Biochemist: The target is the probable deoxyuridine 5'-triphosphate nucleotidohydrolase of Archaeoglobus fulgidus.

Target sequence: MAVLSGDEIRKLIQKEGLIRDYVDLETQIQPNGFDCTLRSVYRLRGCGRVDFDNSRRELPELEEVEFRDWVYLPKGVYRAKLNEVVRLGNDIMAIARPRSTLIRCGANVLTAVWDAGYEGRSEVSIVVHNDYGIWLSRNARIIQLVFIRLSSPTKGYEGVYKGENIDS

Starting nanobody, numbered sequentially along the chain: EVQLVESGGGLVQPGGSLTLSCAASGFTFIYFSMAWYRQAPGKKRELVAGIRINGRTKYMDSVKGRFTISRDNAKNSVYLQMNSLRAEDTAVYYCAASGSLTFTDPLYWGQGTLVTVSS

Backbone model:
Amino acid sequence: MAVLSGDEIRKLIQKEGLIRDYVDLETQIQPNGFDCTLRSVYRLRGCGRVDFDNSRRELPELEEVEFRDWVYLPKGVYRAKLNEVVRLGNDIMAIARPRSTLIRCGANVLTAVWDAGYEGRSEVSIVVHNDYGIWLSRNARIIQLVFIRLSSPTKGYEGVYKGENIDS
Amino acid sequence: EVQLVESGGGLVQPGGSLTLSCAASGFTFIYFSMAWYRQAPGKKRELVAGIRINGRTKYMDSVKGRFTISRDNAKNSVYLQMNSLRAEDTAVYYCAASGSLTFTDPLYWGQGTLVTVSS
Repeated sequence: MAVLSGDEIRKLIQKEGLIRDYVDLETQIQPNGFDCTLRSVYRLRGCGRVDFDNSRRELPELEEVEFRDWVYLPKGVYRAKLNEVVRLGNDIMAIARPRSTLIRCGANVLTAVWDAGYEGRSEVSIVVHNDYGIWLSRNARIIQLVFIRLSSPTKGYEGVYKGENIDS
Repeated sequence: EVQLVESGGGLVQPGGSLTLSCAASGFTFIYFSMAWYRQAPGKKRELVAGIRINGRTKYMDSVKGRFTISRDNAKNSVYLQMNSLRAEDTAVYYCAASGSLTFTDPLYWGQGTLVTVSS
């Protein structure tokens, strides 16, 4: 069981396309992770439904927050797309944490787990707790992915989000 | 060992056509965007055309309508069809592979192939 180092992440990017659509490889590589960047932001419009087997799952509608270089986000909850497309083999998973700068600005970034075998342009939730809001730039580094090698390979992710947002 | 090998350069008269080819090996081609750059003597290397893995393309303004980039994922190859060539198209043309959003800072470069447009 091992967390991938920045050098291991770089090697997998270069040989196997572990991550693509990054802004600047050298800035985004971290000692034990990779910083992902902001592409677009959405307000949630509507109620969601979550059940055991996803047969009644409903997601809220999304309303894109249009911006050029900077977006101001008042206190609230948003969905966001990252620039990066992540492609995991059947032996690597990932988790993420917000960059400390977001935390210091009174904002959080919430993520699910990246299951082994997943490929997609991932979505995250941005929660702005600060009553004064936050300014985010296009391509701001907002989360760090941490890649974890499985002790043995698995079947791989076959959920509905596999392949999500790759062409958008 | 990663290799990008260009071919198809040469001497051509103004108004003529050339097709450049680039054969790639040593990496998983289908997960990379590919690009052609060029460098004229005394000038900086500049992006000419790029093609993403989904086939979406980008061109510099001066070549739009004259040049067409394409890729063949089965052959790990990328091509640049150059039509209506002009003297200012004279340069060494480089194949490049990129993982970045904008084709910038390619991870791999070819050796280049010379295109000369003159009477």

Structural biologist: Every structure and binding effect here is computed rather than measured.

Biochemist: Imagine the binder with only Gly26→Gln + Ile53→Gln changed. How does its affinity compare?

Structural biologist: Predicted affinity is comparable, so the starting design remains our reference, the best so far. In CDR1, the backbone hydrogen bond from Gly26 to target Lys15 disappears. In CDR2, Ile53 rests against target Arg20, whereas glutamine only grazes Arg20 and Asp21. Binder Thr28 also loses its backbone-to-backbone bond with target Lys15. The contacts don't explain why these losses cost so little.

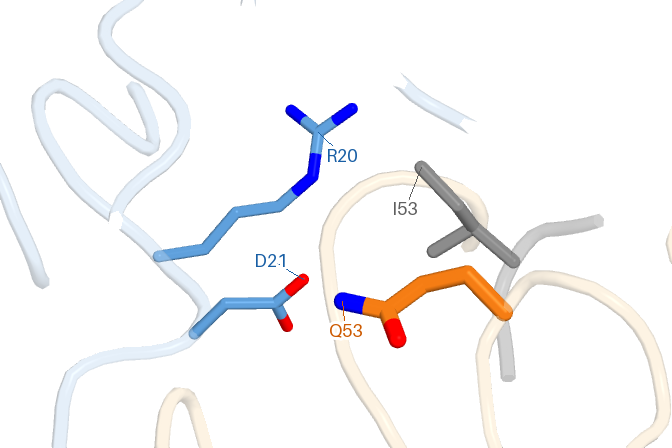
Ile53→Gln beside target Arg20 and Asp21, with the old side chain gray, the new one orange and target residues blue. Dashes in these pictures mark polar contacts in a single prediction; the text counts only contacts that most of the models share.

Biochemist: If we make Ser100→Ala, do we lose affinity?

Structural biologist: Yes, predicted affinity falls sharply. Ser100, in CDR3, lies against target Tyr22, and with alanine the binder cannot be placed reliably. Only a hydroxyl is removed, so perhaps that group helps shape the loop in this version of the binder.

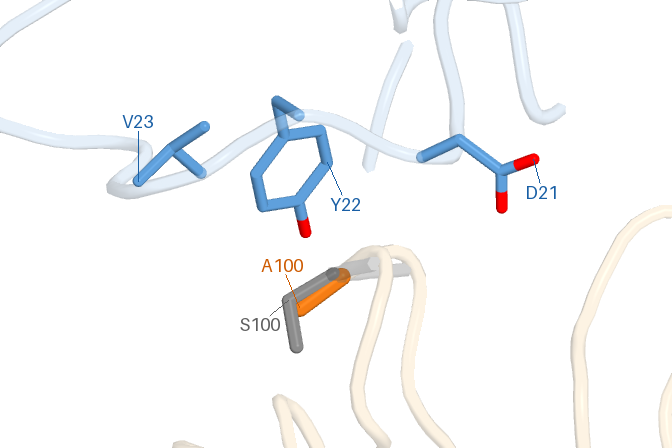
Ser100→Ala with target Asp21, Tyr22 and Val23.

Biochemist: Tell me whether Ser100→Phe leaves binding better or worse than the reference.

Structural biologist: Far worse, by prediction. An aromatic ring could in principle stack on target Tyr22, where serine sits, but no dependable binding arrangement emerges. The ring may be too bulky for that spot.

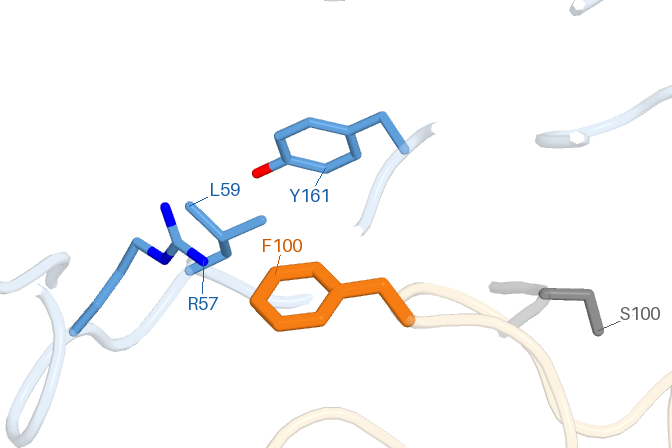
Ser100→Phe, with the old binder overlaid on the new pose and target Arg57, Leu59 and Tyr161 drawn.

Biochemist: Choose one label for Phe32→Thr + Thr104→Leu: beneficial, detrimental or neutral.

Structural biologist: Detrimental, with a large predicted loss. In the reference, Phe32 of CDR1 presses against target Gln14, while Thr104 of CDR3 just brushes target Val23. Afterwards the binder's placement is uncertain. I suspect the loss of the broad aromatic face, but this step cannot separate the two substitutions.

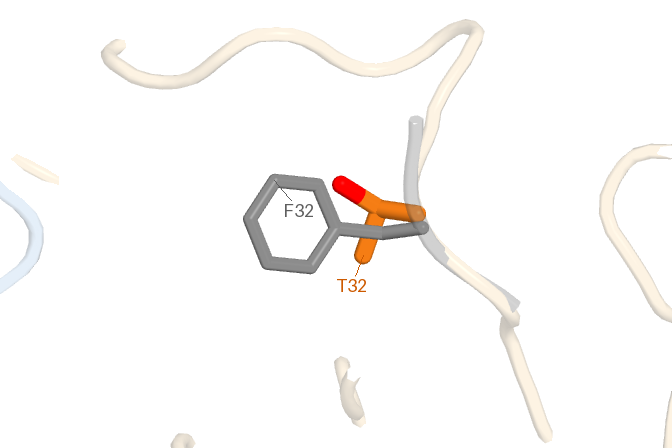
Phe32→Thr, with the old binder overlaid on the new pose and no target residue near enough to draw.

Biochemist: I only have budget for variants that improve binding. Does Thr28→Ala qualify?

Structural biologist: It qualifies; predicted binding goes up, and this becomes the reference. The CDR1 residue gives up its side-chain hydrogen bond to the backbone of target Lys15, keeps the bond between their backbones, and now nestles against target Glu16. Binder Arg56 also gains a hydrogen bond to the backbone of target Asp167. A methyl group may simply fit this helical stretch better than branched threonine.

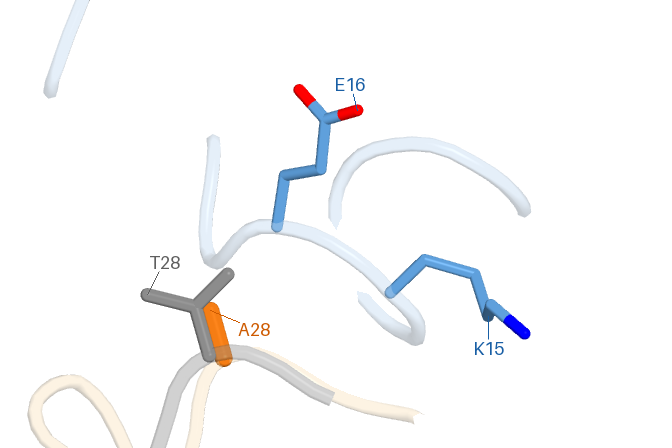
Thr28→Ala beside target Lys15 and Glu16.

Biochemist: Picture that new reference with only Ser100→Gly. How does affinity compare?

Structural biologist: Roughly unchanged in the prediction, so serine stays. Serine's packing against target Tyr22 gives way to light contact with Asp21 and Tyr22. Binder Arg52 loses its salt bridge to target Asp21, and binder Leu101 its contact with target Asn83. The contacts leave unexplained why glycine is tolerated here when alanine fares so badly in the starting design.

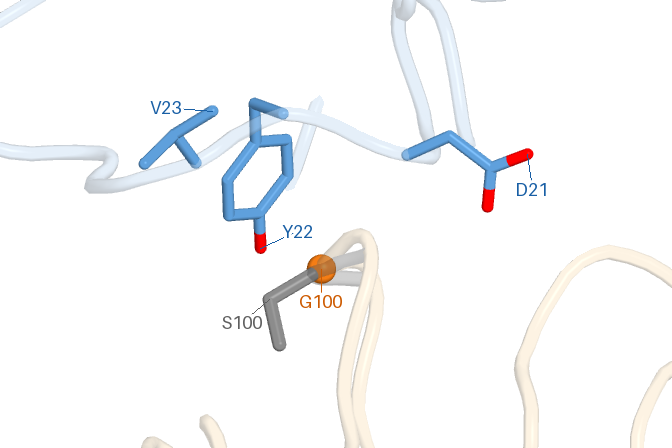
Ser100→Gly with target Asp21, Tyr22 and Val23.

Biochemist: Do we lose affinity with Gly99→Trp + Thr104→Tyr?

Structural biologist: Yes, computed affinity drops steeply. In CDR3, Gly99 makes a backbone-to-backbone hydrogen bond with target Asp21, while Thr104 has no persistent contact. With both rings added, the complex has no trustworthy geometry. Tryptophan plausibly prevents the close approach that bond needs, though tyrosine may contribute.

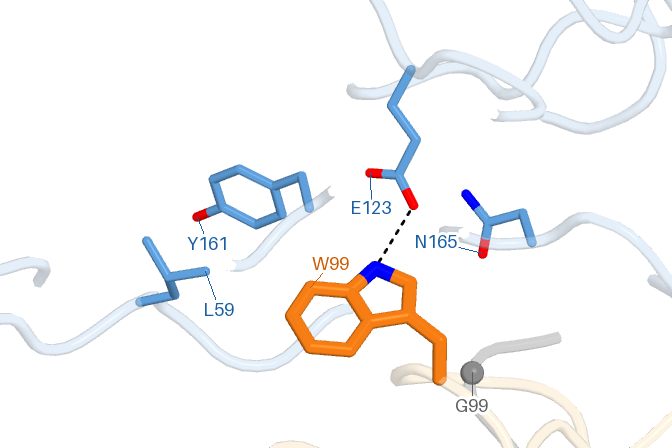
Gly99→Trp, with the old binder overlaid on the new pose and target Leu59, Glu123, Tyr161 and Asn165 drawn.

Biochemist: Does Ser100→Ala + Thr104→Ser leave binding better or worse?

Structural biologist: Much worse, according to the prediction. Yet alanine still lies against target Tyr22, and binder position 104 makes no lasting contact either way. Binder Tyr31 gains a hydrogen bond to target Arg87, while binder Arg56 loses its bond to target Asp167. Such modest changes don't account for so large a drop.

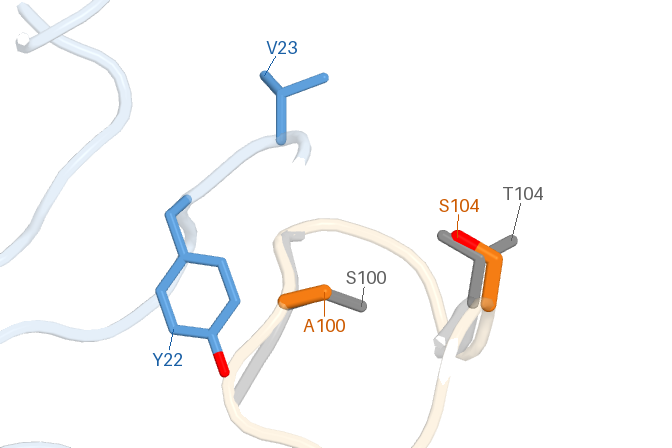
Ser100→Ala + Thr104→Ser with target Tyr22 and Val23.

Biochemist: Which label fits Ile53→Tyr + Ser100→Ala: beneficial, detrimental or neutral?

Structural biologist: Beneficial for predicted binding, and both substitutions enter the reference. Tyr53 keeps isoleucine's contact with target Arg20 and adds packing and a hydrogen bond to target Asp21. Ala100 stays against target Tyr22. Binder Tyr31 now reaches target Arg20, although binder Arg52 comes near the similarly charged target Arg121. Tyrosine offers both a flat face and a hydroxyl, which may suit this charged patch. It is the tempting explanation given alanine's earlier showing, but no step tests it alone.

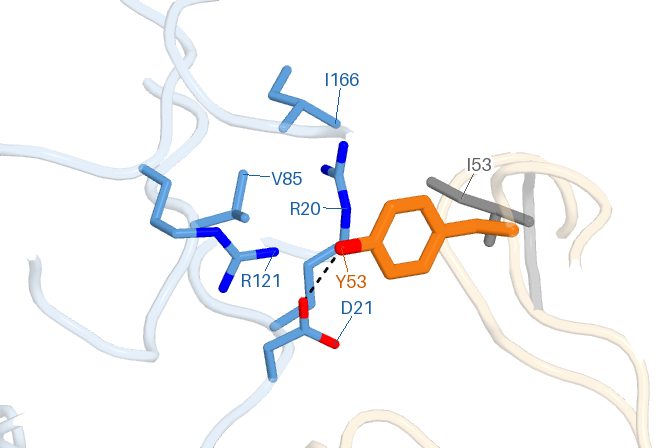
Ile53→Tyr among target Arg20, Asp21, Val85, Arg121 and Ile166.

Biochemist: My budget covers only improved binders. Does Asn54→Leu qualify?

Structural biologist: It doesn't; modelled binding is flat, so asparagine stays. This CDR2 residue only skims target Ile166 and Asp167, whereas leucine settles against both. Binder Tyr108 gains a hydrogen bond to target Gln14, but binder Arg56 loses its bond to target Asp167. The gains and the loss may cancel.

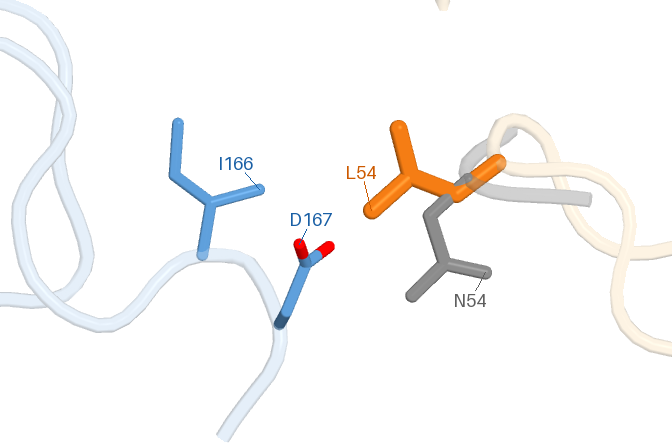
Asn54→Leu beside target Ile166 and Asp167.

Biochemist: Suppose the only change from the reference is Tyr53→Gln. How does affinity compare?

Structural biologist: It is expected to be comparable, and we keep tyrosine. Its packing and hydrogen bond are replaced by glancing contact with target Arg20 and Asp21. Meanwhile binder Asn54 replaces Arg56 as a hydrogen-bond partner for target Asp167, and two like-charge pairs separate: binder Arg52 from target Arg121, and binder Asp105 from target Asp24. That relief may compensate. Either way, Ala100 can be tolerated without Tyr53.

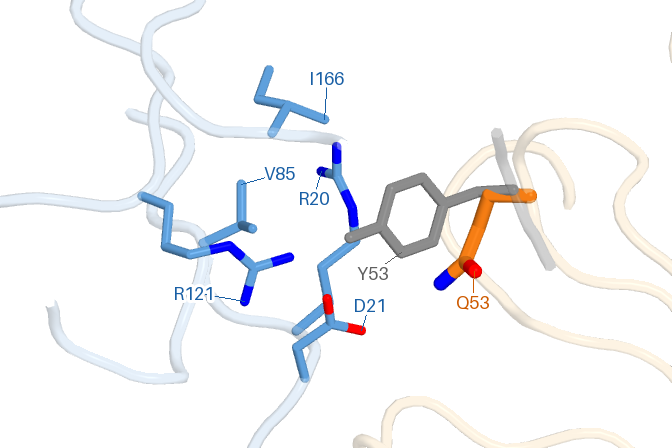
Tyr53→Gln among target Arg20, Asp21, Val85, Arg121 and Ile166.

Biochemist: If we make Phe32→His, does affinity fall?

Structural biologist: Yes, the predicted fall is large. Phe32 covers target Gln14 and Gly17, and with histidine no convincing complex forms. Histidine is also aromatic, but smaller and more polar, so I infer that this site favors a nonpolar ring. Here a single substitution pins the effect on position 32.

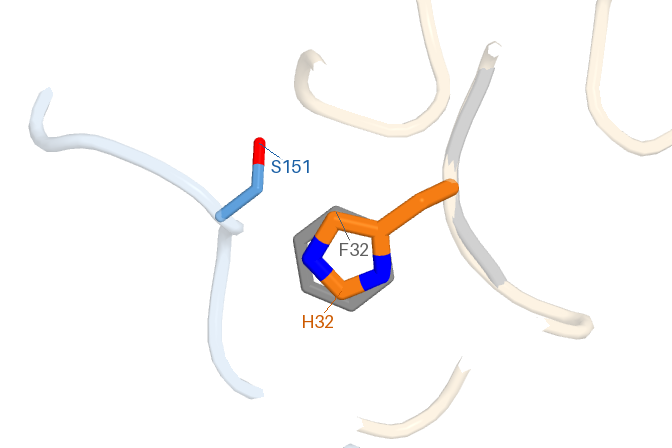
Phe32→His, with the old binder overlaid on the new pose and target Ser151 drawn.

Biochemist: Tell me whether Asn54→Arg + Leu107→Met binds better or worse than the reference.

Structural biologist: Slightly worse in the prediction, so neither is kept. Where asparagine makes only faint contact, Arg54 leans on target Ile166 and forms a salt bridge with Asp167. In CDR3, Leu107 touches target Gln14, but methionine moves to target Leu25, and binder Tyr108 also loses its packing on Gln14. Loosening that patch may outweigh the salt bridge, though either substitution could be responsible.

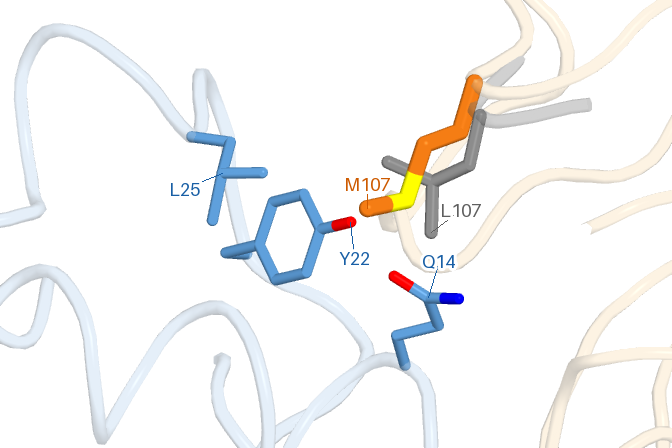
Leu107→Met with target Gln14, Tyr22 and Leu25.

Biochemist: Pick a label for Ser98→Thr: beneficial, detrimental or neutral.

Structural biologist: Beneficial, as computed, and it becomes the reference. Ser98 in CDR3 has no consistent target contact, and threonine only just reaches target Tyr22. That hardly explains the gain. Its extra methyl might steady the loop, but that is conjecture.

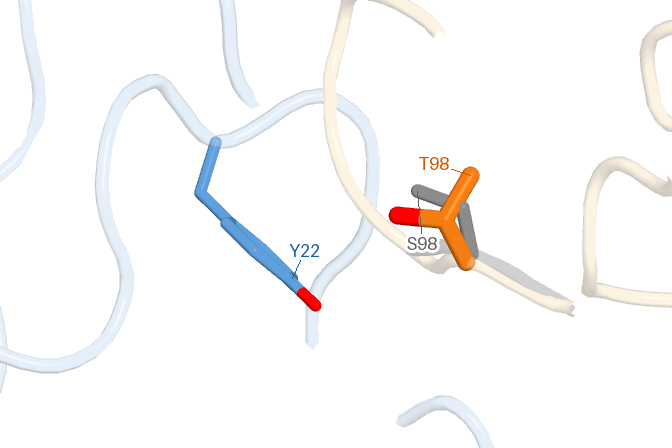
Ser98→Thr beside target Tyr22.

Biochemist: Which design is best overall?

Structural biologist: The one carrying Thr28→Ala + Ile53→Tyr + Ser98→Thr + Ser100→Ala. It is predicted to bind far better than the start, with a confidently modelled interface.

Its sequence is: EVQLVESGGGLVQPGGSLTLSCAASGFAFIYFSMAWYRQAPGKKRELVAGIRYNGRTKYMDSVKGRFTISRDNAKNSVYLQMNSLRAEDTAVYYCAATGALTFTDPLYWGQGTLVTVSS

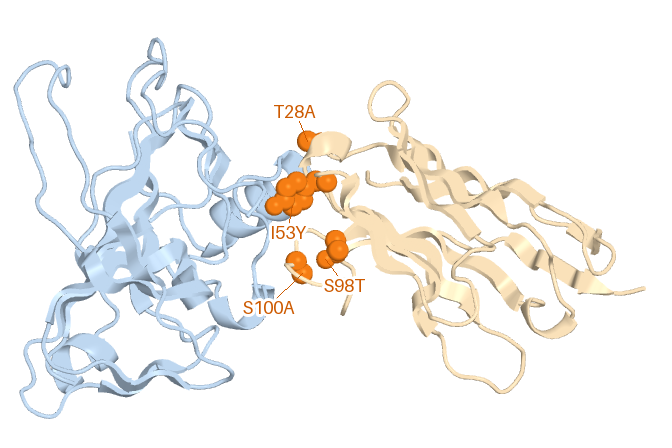
The whole final complex, with the target pale blue, the binder pale orange and side chains that differ from the start as orange spheres.

Biochemist: What does this target want from a binder?

Structural biologist: The predictions favor a close fit at two patches. Around target Gln14 to Gly17, they favor small alanine at binder position 28, with its backbone bond to target Lys15, and a nonpolar phenylalanine ring at 32. Binder Leu107 and Tyr108 complete the packing around target Gln14.

Along target Arg20 to Tyr22, they favor backbone hydrogen bonds from binder Gly99 and Leu101, with threonine at 98 and a small residue at 100, where alanine's effect depends strongly on the rest of the sequence. Binder Arg52 pairs with target Asp21, and position 53 accepts tyrosine or glutamine about equally.

They argue against histidine at 32, phenylalanine at 100 and, less certainly, bulk at 99. Extra contacts from binder position 54 bring no evident predicted benefit, so a new salt bridge or better packing needs to be judged alongside what shifts elsewhere.